Designing a nanobody against a Bacteroidota antibiotic biosynthesis monooxygenase

A phenylalanine, set among tyrosines and lysines on a helical surface, marked the binding site on this antibiotic biosynthesis monooxygenase from Bacteroidota. Beside it ran a strand bearing leucines and glutamates. All structures and binding effects described here were computed, and none was measured.

Target sequence: MMRKIKIAKTGLAFPILILTVQTLVSCTKPAVQMESHQKVRLAKLIIDSTQLETYQAMLKEEIEASMRLEPGVMTLYAVAEKDNPAHITILEIYASEDAYKIHLQTPHFIKYKTGTKDMVKSLELVETIPLIPDMKIK

Starting nanobody: DVQLQASGGGSVQAGGSLRLSCVASQNISDFYAMGWYRQVPGSQRERVALITDVGTFYAGSVEGRFTISRDNAKNSIYLQMNNLKPEDSAVYYCRAMDYDDYWGQGTQVTVSS

Predicted starting complex, target first:
């Protein structure tokens, strides 16, 4: 049923009724700000220490490309343990599960994944729940 | 696409043993980690054991009783479960990880007092 079509097709000037309908239609809002559909996880890696410098360069290239090119990648925040720098944790935030699936198919991610295959000795993926909804990385 | 088939569950009395198996459809050397998780209805899945190229890791509640192992030639991982307790009753799932992750269908373990 085309309510909008009925109003417009008569060619008659019903500005007061159109005004009322337009006001009601404009009240529809996306209601997702209070509910997070983001995918948030920790990637915990152990890197071959003899290849750590090369790995970090490849990770830097991948993260910079992801943040620049993918609006669905909210952050990829990588840290190494100060006293054990081959142990790396990445906080990953994607706008949605779909944004995550798109990320896995990008040329820059595939280059990183294939190029670092023999450098990564362990990878654990930890799914997480944000403790503070709408928390942002400044 | 990766398929993981878990088996070896069943019913056993407390103090008994079971051995779970998980067969992957591809070379398990392609994963950075594989492991066993368990779930009681109404709860989140919890990690039981993990095996990587740098070692094995266990939940504190199963350490000393459970042993994870892998056999690359058979594309399989195993969980040897000894001295089973009623609180070990759950559906057990195998998992494999390579930036994406993959889950098996699960196998039921029931430990009666």
């Amino acid at each position: 049923m085309m309510r909008k079509i009925k109003i417009a097709k008569t060619g008659l000037a019903f500005p007061i009724l159109i005004l009322t309908v337009q006001t009601l239609v404009s009240c529809t809002k996306p209601a997702v700000q209070m509910e997070s559909h983001q995918k948030v996880r920790l990637a915990k890696l152990i890197i071959d220490s003899t290849q750590l410098e090369t790995y970090q360069a490849m990770l830097k290239e991948e993260i910079e490309a992801s943040m620049r090119l993918e609006p669905g990648v909210m952050t990829l925040y990588a840290v190494a343990e100060k006293d054990n720098p081959a142990h790396i944790t990445i906080l990953e935030i994607y706008a949605s599960e779909d944004a995550y699936k798109i990320h896995l198919q990008t040329p820059h991610f595939i280059k990183y994944k294939t190029g670092t295959k023999d450098m990564v000795k362990s990878l654990e993926l930890v799914e997480t729940i944000p403790l503070i909804p709408d928390m942002k990385i400044k | 696409d990766v398929q993981l088939q878990a088996s070896g569950g069943g019913s056993v009395q407390a103090g008994g043993s079971l051995r779970l198996s998980c067969v992957a459809s591809q070379n398990i050397s392609d994963f950075y980690a594989m492991g066993w998780y368990r779930q009681v209805p109404g709860s989140q899945r919890e990690r039981v054991a993990l095996i990587t190229d740098v070692g094995t890791f266990y939940a504190g509640s199963v350490e000393g009783r459970f042993t994870i192992s892998r056999d690359n030639a058979k594309n399989s991982i195993y969980l040897q479960m000894n001295n089973l307790k009623p609180e070990d009753s759950a559906v057990y799932y195998c998992r494999a990880m390579d930036y994406d992750d993959y889950w098996g269908q699960g196998t039921q373990v029931t430990v009666s007092s």

Every replacement was in the binder and was made on the best design so far, which also served as the comparison. Numbering is sequential along each chain and follows no antibody scheme.

1. The first design was D53E+D101M. D53 in CDR2 had grazed target K121, while D101 in CDR3 lay near the like charge of target E127. Predicted binding was improved, and both replacements were carried forward. E53 packed against K121, forming a salt bridge and a backbone hydrogen bond, and M101 rested on target L125 and E127. Glutamate's longer reach or relief of charge repulsion could have explained the gain.

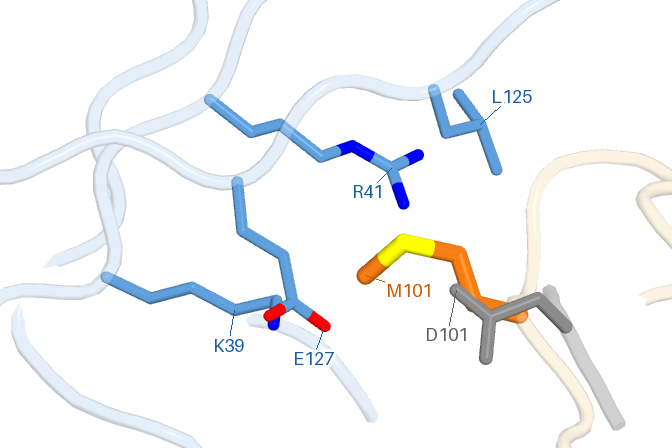
D101M beside target L125 and E127, with the old side chain gray, the new one orange and target residues blue. Only one of the repeated predictions is pictured each time, with dashes for its possible hydrogen bonds; the text follows the consensus of the predictions, so the two can differ.

2. T52S+D100Y changed a CDR2 threonine lying against target S122 and a CDR3 aspartate that hydrogen-bonded to target Y100, paired with target K101 and touched target L104. The pair was predicted to impair binding severely and was dropped. No reliable binding geometry emerged. Losing the aspartate's polar contacts may have been costly in this setting.

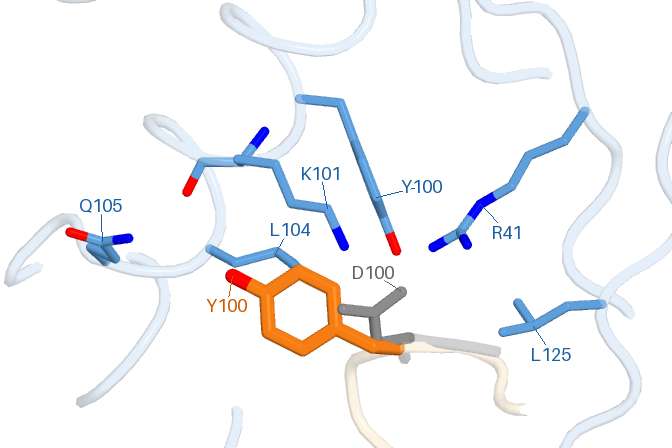
D100Y overlaid on the earlier pose, near target Y100, K101 and L104.

3. In T52I+M97I+D100E, the same two positions changed along with M97 of CDR3, which had rested on target E124 and L125. Predicted binding was greatly reduced, and the nanobody could not be placed with confidence. Branched isoleucines may have fitted poorly against the strand, or the longer acid may have missed its partners.

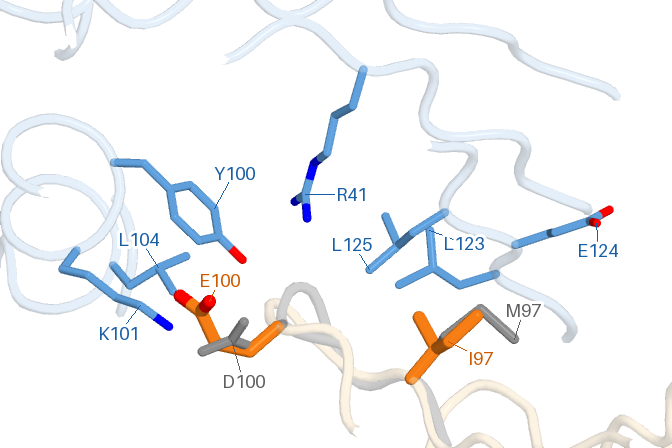
M97I+D100E overlaid on the earlier pose, near target K101, E124 and L125.

4. M34L+T52S+D100Y repeated design 2 with an added change at M34, a CDR1 residue without lasting target contact. Again predicted binding was sharply reduced, leaving no dependable complex. Leucine evidently did not rescue the other two replacements.

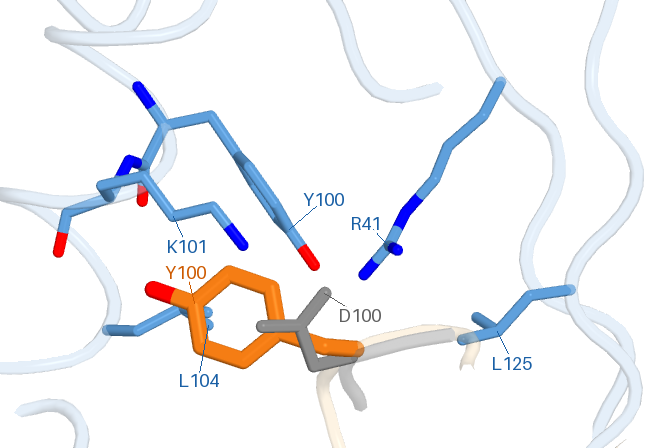
D100Y superimposed on the earlier pose, with target R41, Y100, K101 and L104.

5. T52S+M101D trimmed the threonine against target S122 and removed the methionine on target L125 and E127. Predicted binding was essentially unchanged, and neither replacement was kept. S52 still touched S122, and D101 touched L125 despite the nearby acid. Binder Y32 traded contact with target K117 for S122, and binder E53 lost its backbone bond to target K121. Neither the threonine's methyl group nor the methionine appeared essential.

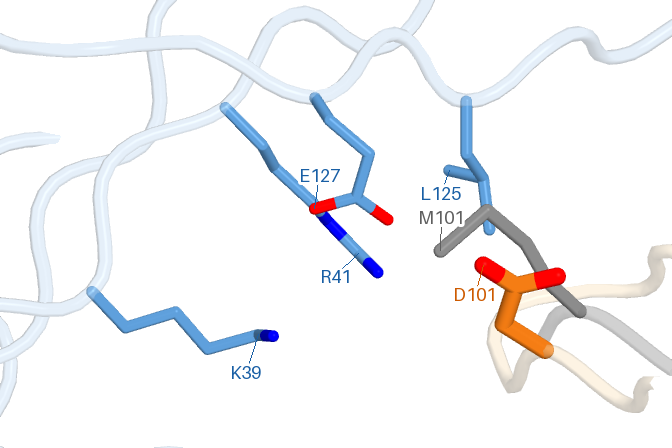
M101D beside target R41, L125 and E127.

6. The next design was E53L+F57G+Y99G. E53 had paired with target K121, and F57 in CDR2 had brushed target I46. Y99 in CDR3 had nestled among target L45, F109, Y112, K113 and L123, with hydrogen bonds to target R41, Y100 and Y112. The set was predicted to impair binding greatly, and no trustworthy arrangement was found. Removing the well-surrounded tyrosine ring was a likely cause, though it was not tested alone.

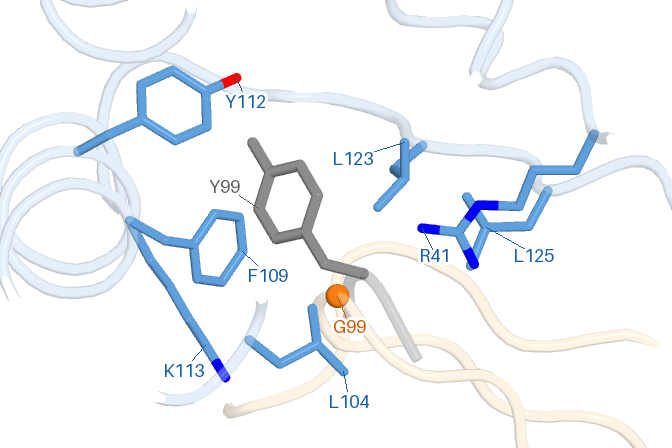
Y99G overlaid on the earlier pose, among target F109, Y112, K113 and L123.

7. D30Y+R95L+D98E altered three charged residues. D30 in CDR1 had skimmed target K117, while in CDR3, R95 hydrogen-bonded to the backbone of target L125 and D98 formed a salt bridge with target K113. Predicted binding was much reduced, with the geometry unresolved. A leucine side chain cannot donate arginine's hydrogen bond, which offered one possible explanation.

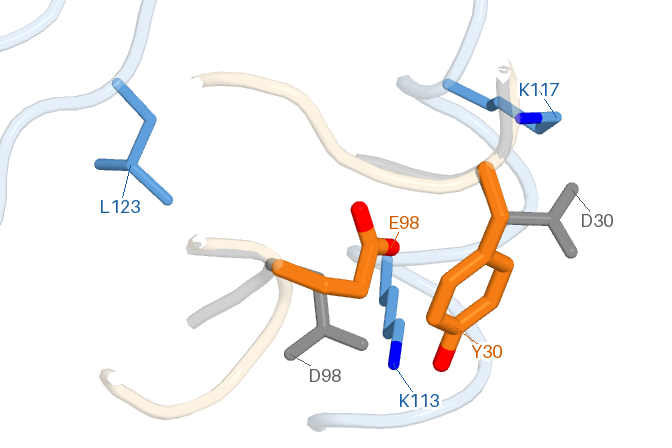
D98E+D30Y placed on the earlier pose, near target K113 and K117.

8. Y32N+T52I+F57Y replaced the CDR1 tyrosine lying across target K117, V120 and L123, along with the residues touching target S122 and I46. A large reduction in predicted binding followed, and no convincing complex formed. Small, polar asparagine probably could not cover the same surface as the ring, although isoleucine at 52 was also suspect after design 3.

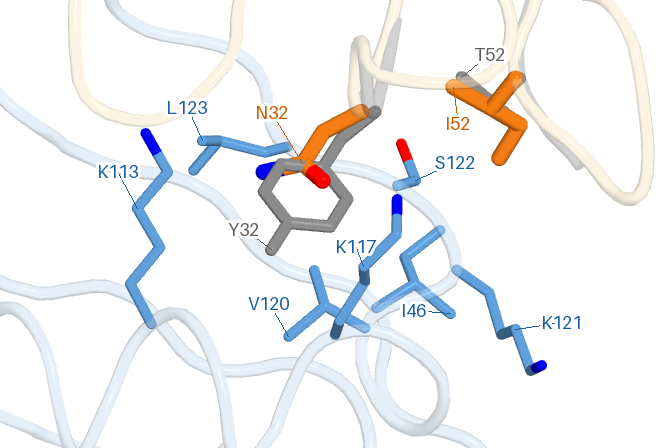
Y32N+T52I overlaid on the earlier pose, near target K117, V120, S122 and L123.

9. S29D+L50Y+Y99R changed S29 in CDR1, at the fringe of target K117, L50 in CDR2, against target E124, and the tyrosine beside target F109. Together they were predicted to impair binding heavily. The placement was uncertain, but arginine may have been repelled by target R41 and K113, or tyrosine may have been too bulky at 50.

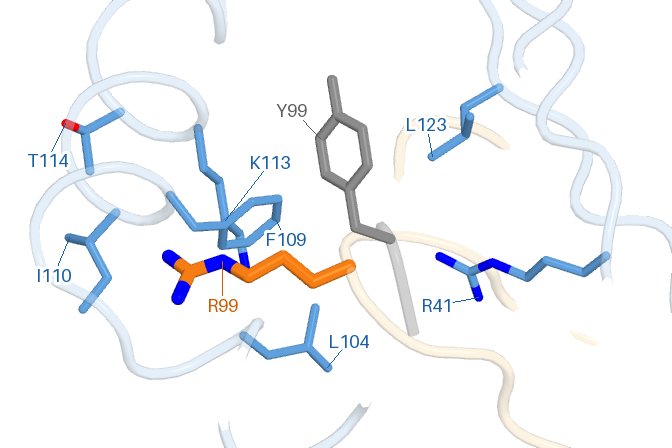
Y99R superimposed on the earlier pose, with target R41, F109 and K113.

10. In A33G+D100Y+M101D, the CDR1 alanine had lightly touched target L123, the aspartate had engaged target Y100, K101 and L104, and the methionine had lain on target L125 and E127. Predicted binding was improved, making this the best design so far, and all three replacements were carried forward. Binder Y100 packed against target L104, F109 and K113 and hydrogen-bonded to the L104 backbone. G33 still only grazed L123, and D101 touched L125 near E127. Binder Y32 gained hydrogen bonds to the backbones of target K117 and L123, and binder R95 gained packing on L125. Meanwhile, binder E53 lost its salt bridge and binder Y99 its backbone bonds. The new ring plausibly suited the hydrophobic helical patch. Because D100Y also appeared in designs 2 and 4, any benefit seemed to depend on the residues at binder positions 33, 52 or 101.

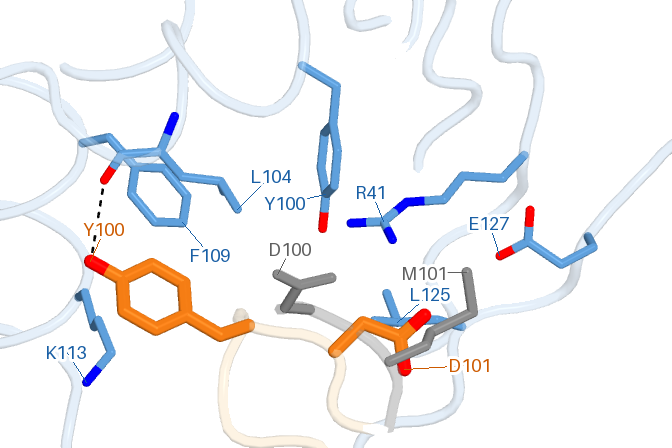
D100Y+M101D with target L104, F109, K113, L125 and E127.

11. T52A+R95K+D98Y changed the threonine on target S122, the arginine now engaging both target L125 and E127, and the aspartate paired with target K113. Predicted binding was strongly reduced, and no credible docking remained. Lysine kept the charge but perhaps not arginine's hydrogen-bonding geometry, and tyrosine could not preserve the salt bridge at 98.

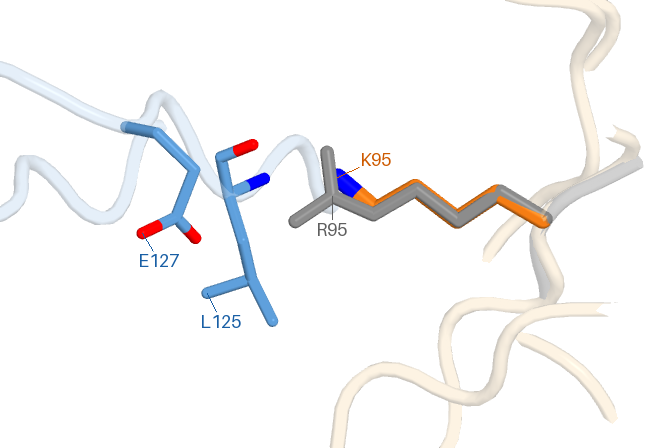
R95K overlaid on the earlier pose, beside target L125 and E127.

12. S29D+T52S involved a serine now without steady target contact and the threonine on target S122. Predicted binding stayed about the same, so the pair was not adopted. D29 made no lasting contact, and S52 added a hydrogen bond to S122. Binder D98 lost its salt bridge to target K113, and binder Y99 its hydrogen bond to target Y112, so gains and losses may have cancelled.

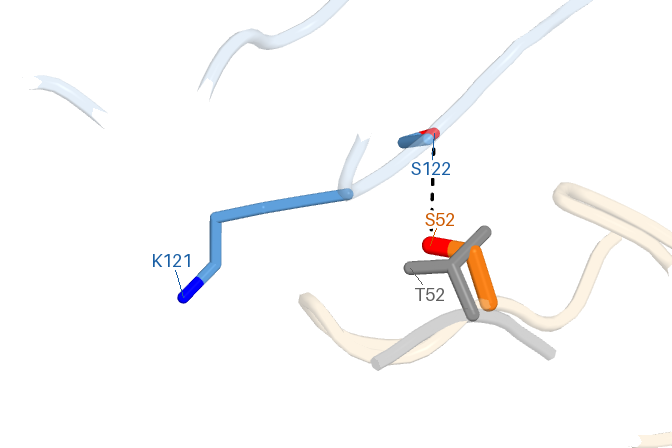
T52S beside target K121 and S122.

13. G33N+D98G+D101P replaced the glycine near target L123 and the aspartates contacting target K113 and L125. This combination was predicted to impair binding severely, without a reliable model of the interface. Glycine and proline may have reshaped CDR3, in addition to the loss of the acid facing K113.

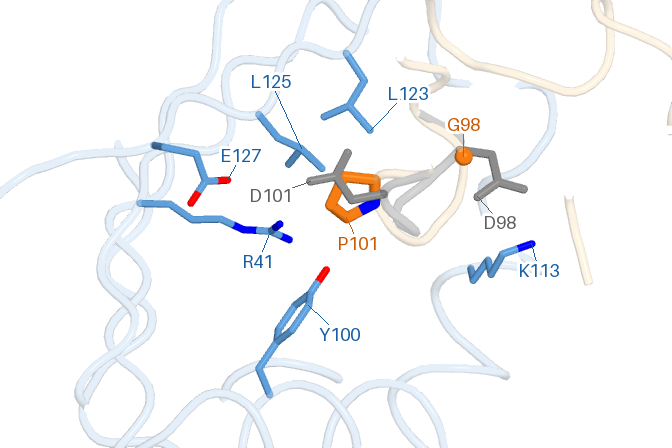
D101P+D98G placed on the earlier pose, near target K113, L125 and E127.

14. R95N+Y100G+D101K lay wholly in CDR3, where R95 and D101 had faced target L125 and E127 and the tyrosine had covered target L104, F109 and K113. Predicted binding was greatly reduced, and the binding mode became uncertain. Any attraction between the new lysine and E127 apparently could not offset the other changes.

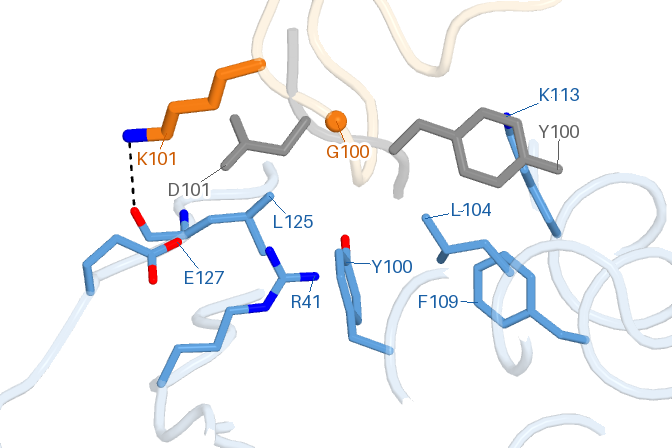
Y100G+D101K with target L104, F109, L125 and E127.

15. Y32W+T52A enlarged the ring spanning target K117, V120, S122 and L123 and shortened the threonine on S122. The result was a steep reduction in predicted binding, with no well-defined complex. Tryptophan may have crowded the strand, or alanine, also present in design 11, may have offered too little contact.

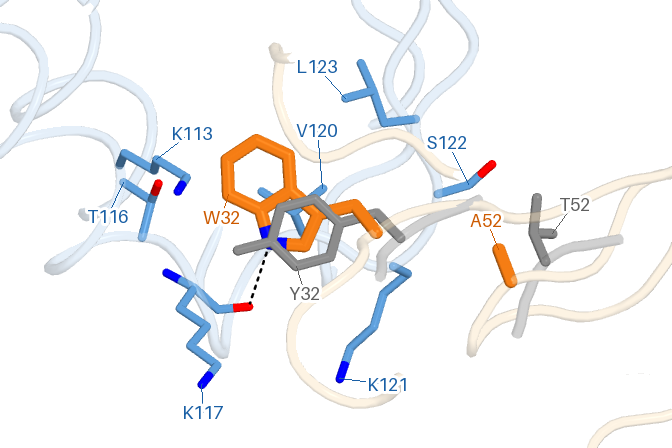
Y32W+T52A near target K117, V120, S122 and L123.

16. Y32M+Y99K exchanged two tyrosines for flexible chains. Y32 had lain along target K117 to L123, while Y99 packed against target F109, Y112 and K113 and hydrogen-bonded to target Y112 and T116. The pair was predicted to impair binding greatly. No dependable contacts could be read, but the loss of aromatic packing was a reasonable inference.

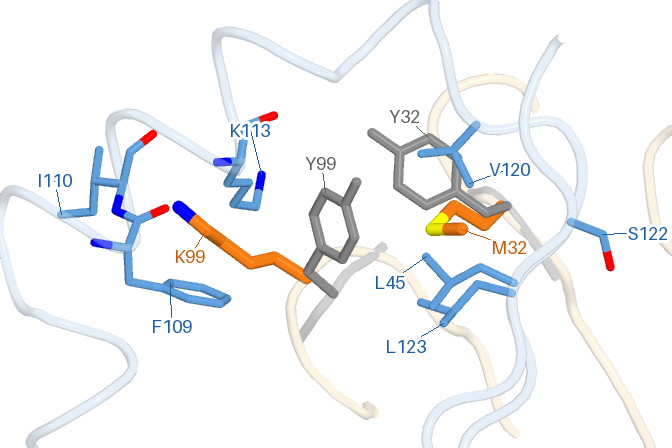
Y99K+Y32M overlaid on the earlier pose, near target F109, K113, V120 and L123.

17. V54T+D101Y changed a CDR2 valine resting on target I46 and K121 and the aspartate beside target L125 and E127. Predicted binding was sharply reduced, and the nanobody's position was left in doubt. A hydroxyl may have suited the hydrophobic I46 poorly, or a ring may not have fitted where aspartate and methionine had.

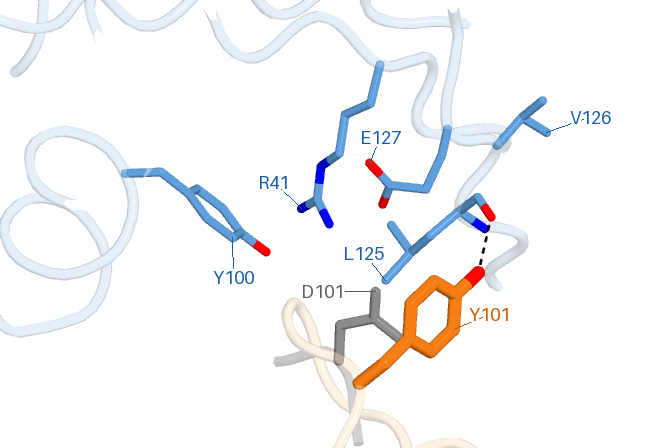
D101Y beside target R41, L125 and E127.

Design 10 was the best overall, differing from the start by A33G+D53E+D100Y. Its predicted binding was greatly improved over the starting nanobody, and its interface was modelled with moderate confidence.

Final nanobody: DVQLQASGGGSVQAGGSLRLSCVASQNISDFYGMGWYRQVPGSQRERVALITEVGTFYAGSVEGRFTISRDNAKNSIYLQMNNLKPEDSAVYYCRAMDYYDYWGQGTQVTVSS

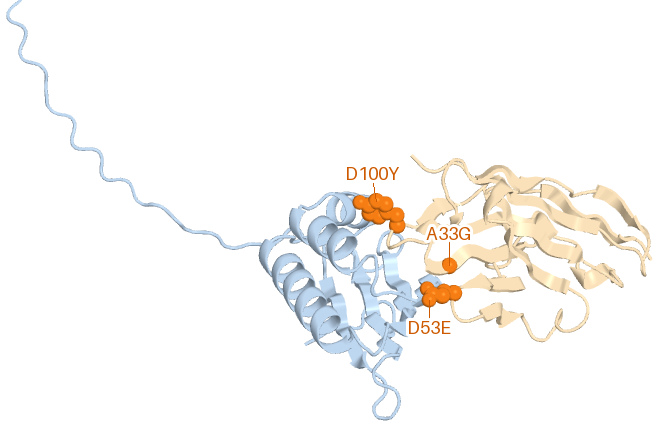
The final complex, with the target pale blue, the binder pale orange and the side chains that differ from the start as orange spheres.

The predictions favored a binder that covered both the helical patch and the adjacent strand with tyrosines: binder Y99 and Y100 around target F109 and K113, and binder Y32 along target K117 to L123. Binder Y100 was favored only in the company of G33, T52 and D101. Complementary charges surrounded these rings, with binder D98 facing target K113, binder R95 reaching target E127 and the L125 backbone, and framework R47 pairing with target E124. Hydrophobic binder residues L50, V54 and M97 lay against the strands, and binder E53 rested on target K121.

The predictions tolerated serine or threonine at binder position 52, and either aspartate or methionine at 101 while position 100 was aspartate. They disfavored designs that removed or enlarged the interface tyrosines, replaced R95 or D98, put isoleucine or alanine at 52, or put proline, lysine or tyrosine at 101. Since these replacements always came with others, the cautions apply most firmly to the combinations tried.